The target is the C-terminal region of a Sphingomonas TonB protein: MSSLAALLLIQATPLAPVPPPSAVALDLARMPPLPWRTPPRVPGDAAYFLAREVAAGRCPLLRPPVALEFAVLVQDGAVRAVKPLAIDCVTVEQYGAGIISTLARKNLRRTAAGWYRARLVVPAPR

The starting binder is a nanobody, numbered sequentially along its chain: QVQLVESGGGLVQVGGSLRLSCVVSGSDVRLYGVGWYRQAPGKRREMVADIFRFAPPRYAGSVKGRFTISRDNAKKTSYLQMNNVKPEDTGVYYCRLVNDDDYWGQGTQVTVSS

A model of the two together, with the target as the first chain:
């Protein structure tokens, strides 16, 4: 069996489980992008929320702009879970997950069940 | 356009309670954070509390445990419940809708008397 056949089995096998949540942070590049009907824009207050959390010392290494990345579980045409990529700032991770879930409501093209990747970039405050 | 109207200010005795309201019109307030700020005579405007979606509220250290910020998204209203007020709580209280176009209300006076 060639290395090419092994790659196809990884991509296509129906026996491969939906990646466990712990593998999400390592494998986002292998997930298809979440198929938005209307491309999302980060909310206008996100930069100020990030600044709040940085000032509180909860996000010691974050400096805007910050890319927030997520694995999103879709079932029955709806978001069922949003798992943020860890960035050493649980509050901003959870804020971003809530934002993704909100922006995705009634805003996805027809979508097979599975895990998808999503991304938001939080800019510096103006 | 976007308007914020504070109400509920007035005279309150030390140790008393007062509830401020901020009604937001002209935009979908559900999308944005809401903050309460105050300015005492001779001082700079300072944050008192803020509340964002999907996060617990935040308080200035001087008011934590005494003040409670909340929001009612259906009524497009934020509340600041002020309990056990102190003389240093005297000032003009402003609400703010946090976004790129930063909106403020007109302010409401709170005066704490002994």
């Amino acid at each position: 069996m060639s290395s090419l056949a092994a790659l196809l089995l990884i991509q296509a096998t129906p026996l491969a489980p939906v990646p466990p949540p712990s593998a999400v942070a390592l494998d986002l590049a292998r997930m298809p992008p979440l198929p938005w009907r209307t491309p999302p824009r980060v909310p206008g207050d996100a930069a100020y929320f990030l600044a709040r959390e940085v000032a509180a010392g909860r996000c010691p290494l974050l400096r805007p702009p910050v890319a927030l990345e997520f694995a999103v579980l879709v079932q029955d045409g709806a978001v069922r879970a949003v798992k943020p990529l860890a960035i050493d700032c649980v509050t901003v991770e959870q804020y971003g997950a809530g934002i993704i879930s909100t922006l995705a409501r009634k805003n996805l093209r027809r979508t097979a069940a599975g895990w998808y990747r999503a991304r938001l970039v939080v800019p510096a405050p103006r | 356009q976007v308007q914020l109207v504070e109400s509920g200010g007035g005279l309150v005795q030390v140790g008393g309670s007062l509830r401020l309201s901020c009604v937001v019109s002209g935009s979908d307030v559900r999308l944005y954070g809401v903050g309460w700020y105050r300015q005492a005579p001779g001082k700079r405007r300072e944050m008192v509390a803020d509340i964002f979606r999907f996060a617990p509220p935040r308080y200035a250290g001087s008011v934590k445990g005494r003040f409670t910020i909340s929001r009612d998204n259906a009524k497009k209203t934020s509340y600041l419940q002020m309990n056990n007020v102190k003389p240093e709580d005297t000032g003009v209280y402003y609400c703010r809708l946090v976004n790129d176009d930063d909106y403020w209300g007109q302010g409401t006076q709170v005066t704490v008397s002994s």

The site is mostly helical. It includes target Gly44, Asp45, Tyr48, Phe49 and Arg52, a second patch around Tyr95, Gly98 and Ile99, and loop residues such as Pro43 and Arg126. Every structure and outcome here is a prediction, with no binding measurement behind it. Each mutant is made from and compared with the current lead, initially the starting nanobody.

## Asn99Asp

This CDR3 swap is predicted to diminish binding. Old and new side chains both only graze target Gly44, Asp45 and Tyr48. Elsewhere, binder Phe52 and Ala55 gain contact with target Tyr95, but binder Pro56 loses its backbone hydrogen bond to target Arg52. These shifts give no clear explanation.

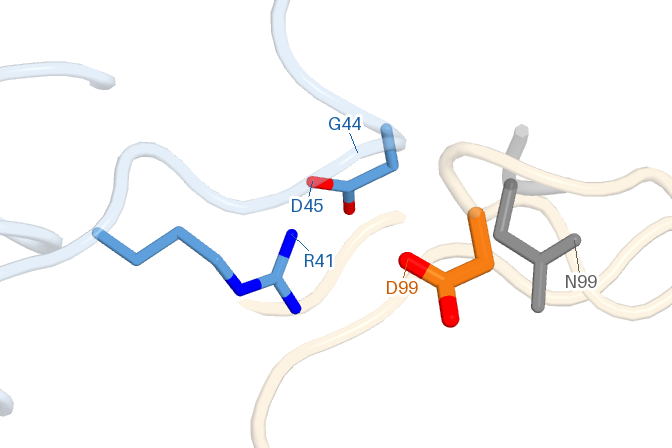
Asn99Asp, with the old side chain in gray, the new one in orange and target Arg41, Gly44 and Asp45 in blue. These views use one predicted model apiece and draw its polar contacts as dashes; a bond that most other predictions lack is treated as absent in the text.

## Phe52Glu

In CDR2, Phe52Glu is predicted to diminish binding sharply. The original ring lies against target Asp45, Tyr48, Phe49 and Arg52, and the mutant cannot be placed reliably. Glutamate probably sacrifices aromatic packing while bringing a negative charge near target Asp45.

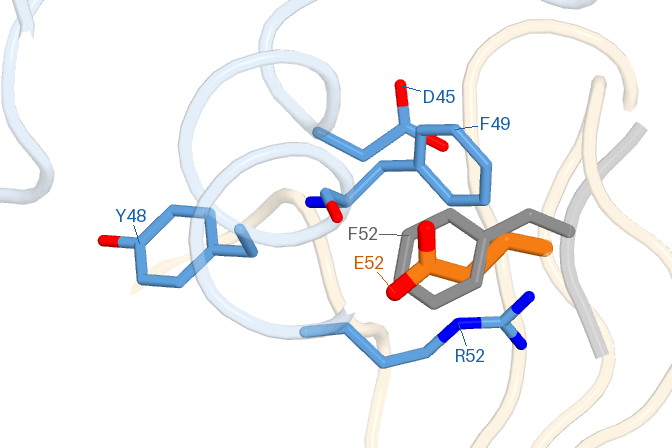
Phe52Glu overlaid on the earlier pose, with target Asp45, Tyr48, Phe49 and Arg52.

## Phe52Tyr

Phe52Tyr is also predicted to diminish binding greatly, and yields no dependable pose. Tyrosine keeps the ring and adds only a hydroxyl, which suggests that the space beside target Tyr48 and Phe49 tolerates extra length or polarity poorly.

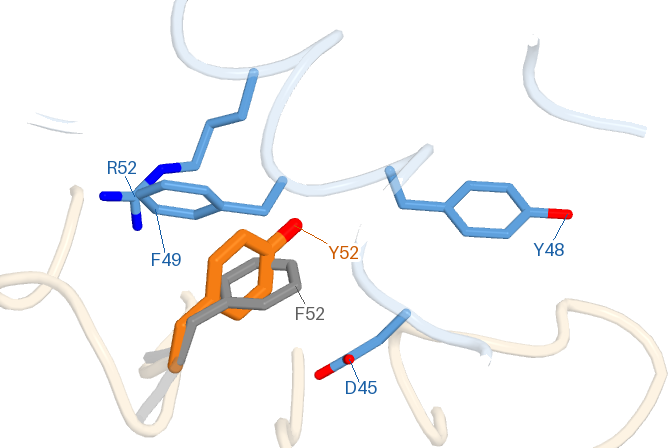
Phe52Tyr overlaid on the earlier pose, with target Asp45, Tyr48, Phe49 and Arg52.

## Leu31Asn

The CDR1 swap Leu31Asn is predicted to diminish binding. Leucine brushes target Pro43 and Asp45, whereas asparagine makes no lasting contact. CDR2 gains some packing, but binder Tyr32 leaves target Asp45 and binder Pro56 loses its hydrogen bond. Leucine may help position its loop.

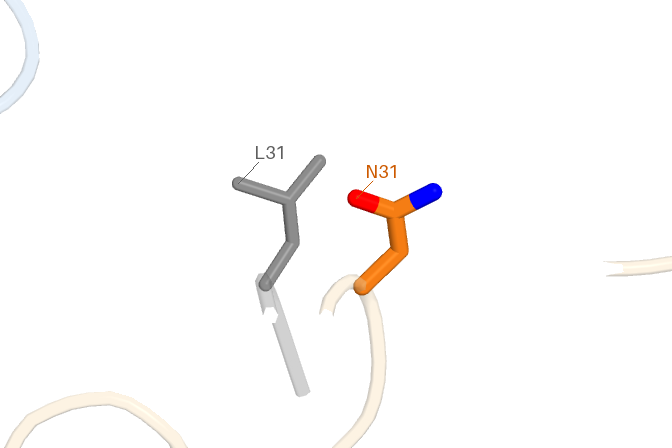
Leu31Asn, with no target residue near enough to draw.

## Gly33Arg + Phe52Ile + Asn99Gln

Together, these swaps are predicted to diminish binding severely. In the current lead, the Gly33 backbone hydrogen-bonds to target Asp45, which the Phe52 ring also touches. The mutant's placement is uncertain. Losing that ring is a plausible cause, though the swaps cannot be separated.

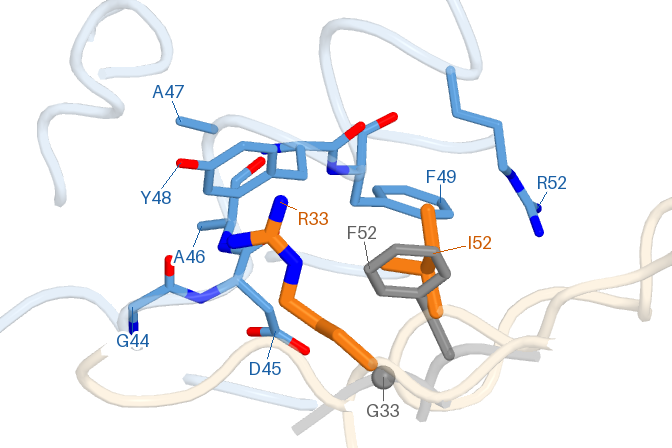
Phe52Ile and Gly33Arg on the earlier pose, near target Asp45, Tyr48, Phe49 and Arg52.

## Leu31Ile + Asp50Gly + Phe54Leu

This mutant is predicted to diminish binding by a wide margin, and no trustworthy complex emerges. Glycine cannot keep the salt bridge from binder Asp50 to target Arg52, and leucine replaces the ring resting on target Gly98 and Ile99. Either loss could matter.

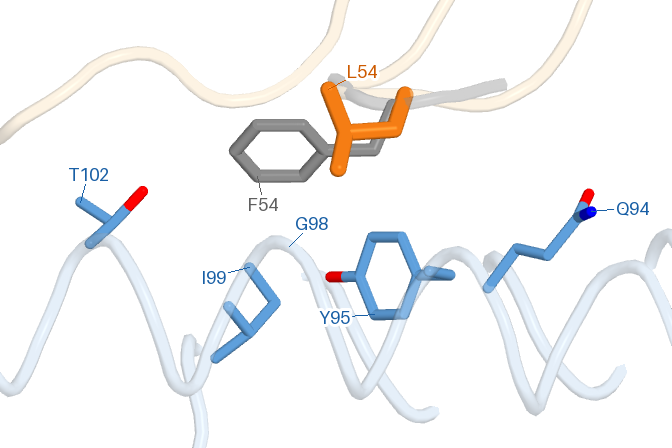
Phe54Leu on the earlier pose, near target Tyr95, Gly98 and Ile99.

## Arg53Phe

Swapping binder Arg53 for phenylalanine is predicted to diminish binding. Arginine only skims both target patches, while the new residue makes a backbone hydrogen bond to target Asp45. Binder Leu31 and Phe54 gain contacts too, but Tyr32 loses its packing and Pro56 its hydrogen bond. New contacts need not add up to a better interface.

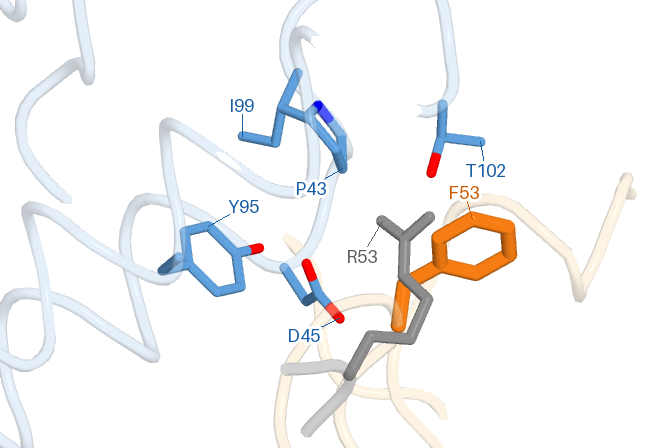
Arg53Phe among target Pro43, Asp45, Tyr95, Ile99 and Thr102.

## Arg58His + Val98Pro + Asp100Phe

The combination is predicted to diminish binding steeply. In the current lead, Arg58 touches target Arg52, Val98 meets target Asp45 and Tyr48, and Asp100 leans on target Arg126. Proline may distort CDR3, but without a reliable pose the cause stays open.

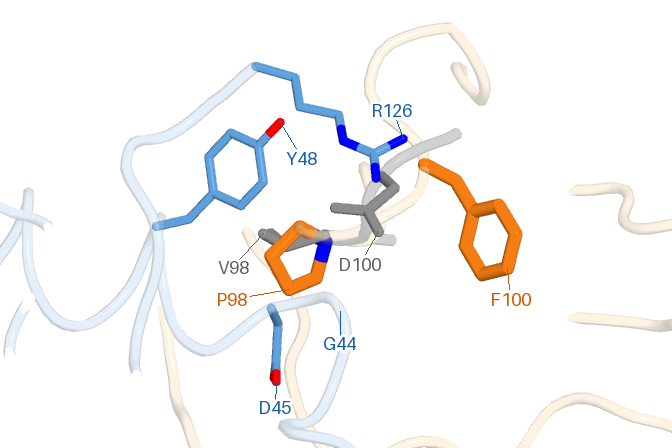
Asp100Phe and Val98Pro on the earlier pose, with target Gly44, Asp45, Tyr48 and Arg126.

## Val98Ile

Val98Ile is predicted to boost binding greatly, and this mutant becomes the current lead. Valine touches target Asp45 and Tyr48, whereas isoleucine settles against Tyr48 alone, and binder Asp100 gains packing against target Gly44. Isoleucine keeps valine's branched shape and adds one carbon, which probably fits the target's aromatic ring better.

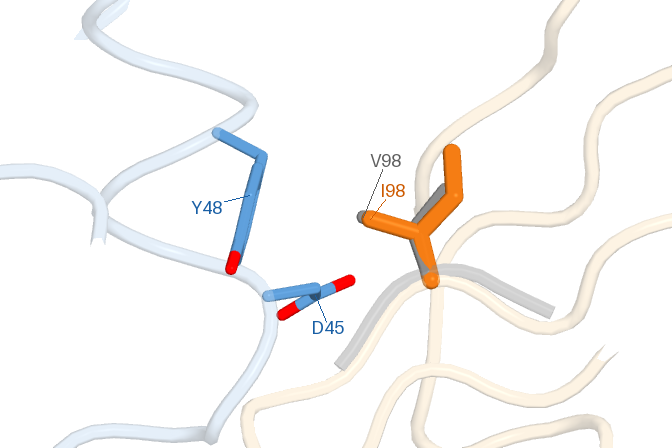
Val98Ile beside target Asp45 and Tyr48.

## Asp50Tyr + Phe54Val + Asp100Tyr

Made with Ile98 in place, these swaps are predicted to diminish binding drastically. They remove the charge that pairs with target Arg52, shrink the side chain covering target Gly98 and Ile99, and add bulk where the binder meets target Gly44 and Arg126. No convincing pose shows which matters most.

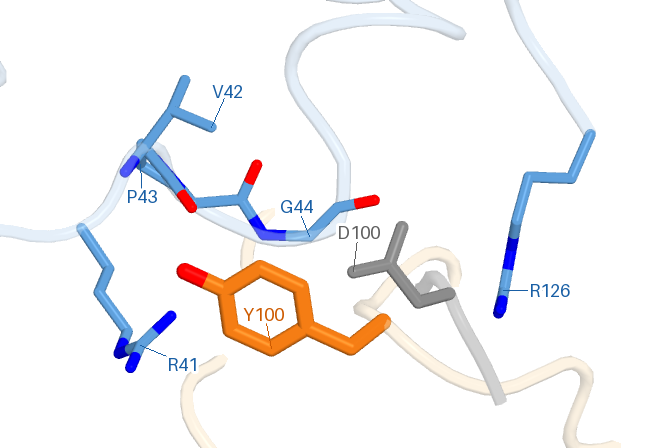
Asp100Tyr on the earlier pose, near target Pro43, Gly44 and Arg126.

## Leu31Ile + Phe54Met + Pro56Asp

This set is predicted to diminish binding heavily, leaving the new contacts unresolved. Flexible methionine may cover target Gly98 and Ile99 less well than a flat ring. Replacing binder Pro56, whose backbone bonds to target Arg52, could also loosen CDR2.

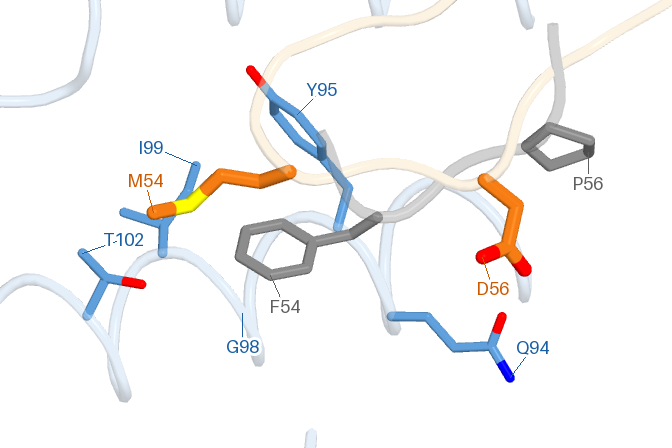
Phe54Met and Pro56Asp, with target Tyr95, Gly98 and Ile99.

## Asp50Gln + Arg58Tyr + Asn99Thr

These three swaps are predicted to diminish binding sharply. Binder Gln50 hydrogen-bonds to target Arg52 in place of the salt bridge, and binder Tyr58 packs against the same arginine. Binder Thr99 gains a backbone hydrogen bond to target Tyr48. However, target Arg52 loses its contacts with binder Phe52 and Pro56, so a poorer hold on that arginine may be the problem.

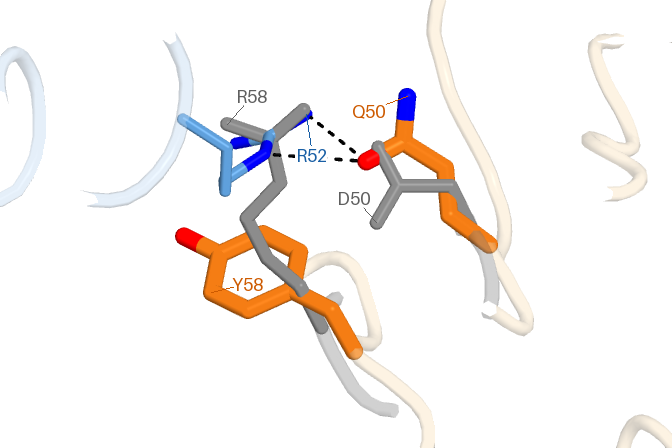
Arg58Tyr and Asp50Gln around target Arg52.

## Gly33Arg + Arg58Thr + Asp101Phe

Here the swaps are predicted to diminish binding severely, and the mutant has no credible placement. Binder Asp101 has no stable target contact to lose. Arginine at binder position 33, beside target Asp45, has now appeared in two poor mutants, but never alone, so it is only a suspect.

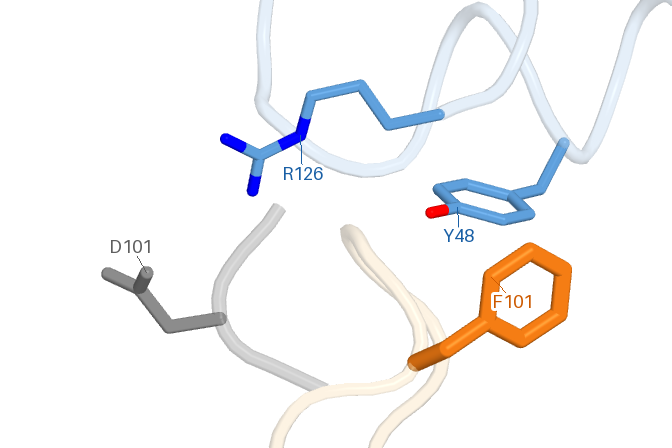
Asp101Phe on the earlier pose, with target Tyr48 and Arg126.

## Gly33Tyr + Arg58Ala + Asn99Asp

This trio is predicted to boost binding, and all three swaps join Ile98 in the current lead. Binder Tyr33 gives up glycine's hydrogen bond and makes no steady target contact. Binder Ala58 removes a positive charge beside target Arg52, plausibly easing repulsion. Binder Asp99 forms backbone-to-backbone hydrogen bonds with target Gly44 and Asp45, which asparagine only grazed.

Other contacts rearrange. Binder Arg53 gains a salt bridge to target Asp45, binder Tyr32 reaches target Pro43, and binder Phe52 trades target Asp45 for Tyr95. Binder Pro56 loses its hydrogen bond, and Asp100 its packing against target Gly44. Asn99Asp alone was unfavorable in the starting design, so either its effect depends on context or the other swaps outweigh it.

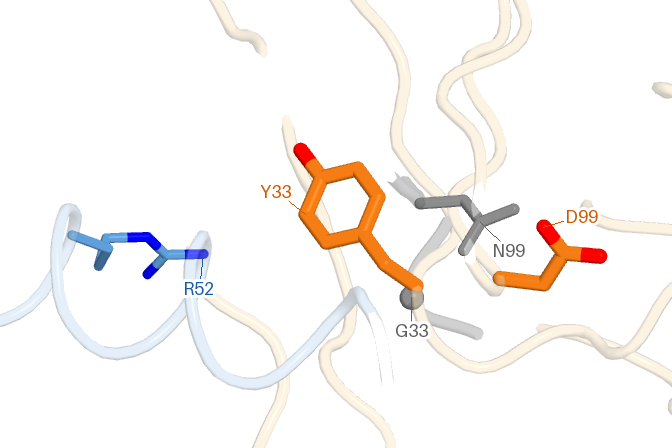
Asn99Asp and Gly33Tyr, with the old binder laid onto the new pose and target Arg52 drawn.

## Phe54Leu

On its own, Phe54Leu is predicted to diminish binding greatly. The ring in the current lead spans target Tyr95, Gly98 and Ile99, while the mutant cannot be positioned with confidence. Leucine is also hydrophobic, so shape probably matters: a glycine leaves a shallow spot on a helix that a flat ring can cover.

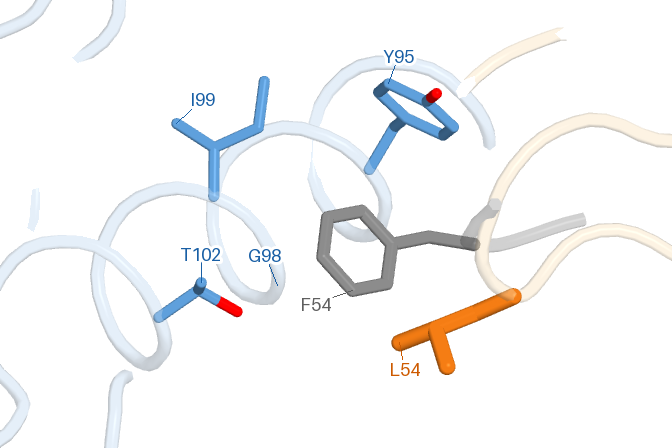
Phe54Leu on the earlier pose, with target Tyr95, Gly98, Ile99 and Thr102.

## Tyr32Asn + Asp50Leu + Phe54Tyr

Combined, these swaps are predicted to diminish binding, and the nanobody adopts a different pose. Binder Asn32 loses tyrosine's contacts with target Pro43 and Asp45. Binder Leu50 meets target Tyr95 instead of pairing with Arg52, and binder Tyr54 moves to target Val79 and Arg80. The replaced residues probably help set the orientation.

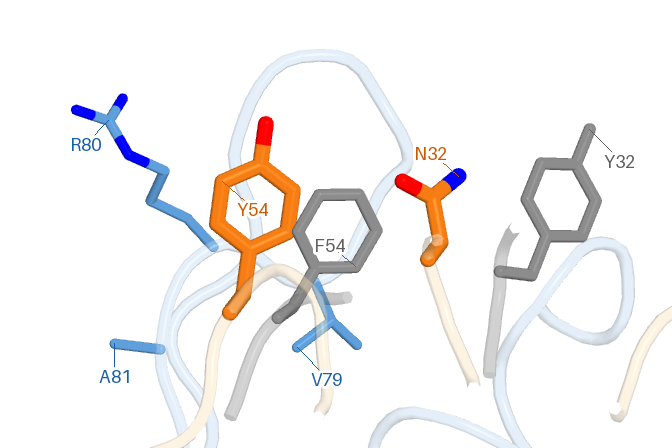
Phe54Tyr and Tyr32Asn, with the old binder laid onto the new pose, near target Val79, Arg80 and Ala81.

## What this target wants

The best design overall carries Gly33Tyr + Arg58Ala + Val98Ile + Asn99Asp: QVQLVESGGGLVQVGGSLRLSCVVSGSDVRLYYVGWYRQAPGKRREMVADIFRFAPPAYAGSVKGRFTISRDNAKKTSYLQMNNVKPEDTGVYYCRLIDDDDYWGQGTQVTVSS

It is predicted to bind far better than the start, with a confidently modelled interface.

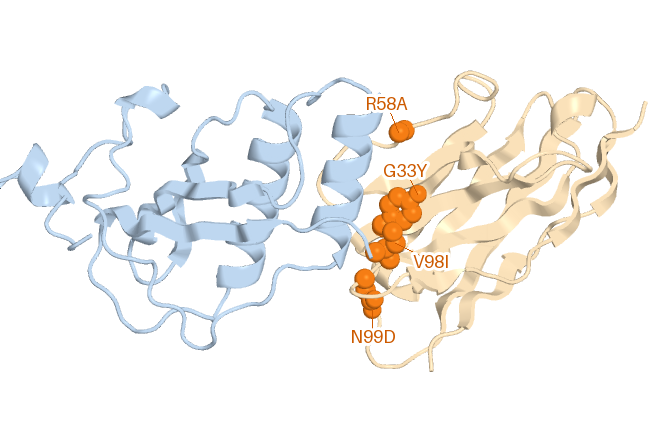
The final complex, with the target in pale blue, the binder in pale orange and the changed side chains as orange spheres.

The predictions favor a hydrophobic center: binder Phe52 against target Tyr48, Phe49, Arg52 and Tyr95, binder Phe54 over target Tyr95, Gly98 and Ile99, and binder Ala55 on target Phe49. Isoleucine at binder position 98, against target Tyr48, is the only gain traced to a single swap.

Around that center, they favor complementary charges, with binder Asp50 facing target Arg52 and binder Arg53 facing target Asp45. Binder Tyr32 and the Asp99 backbone hold the target's Pro43 to Asp45 stretch. A small neutral residue at binder position 58 may help, though that evidence comes from a combination.

They argue against replacing either CDR2 phenylalanine, even with a close relative, and against Leu31Asn or Arg53Phe. Removing binder Asp50 also looks risky: it was never changed alone, but every mutant lacking it is predicted to bind less well.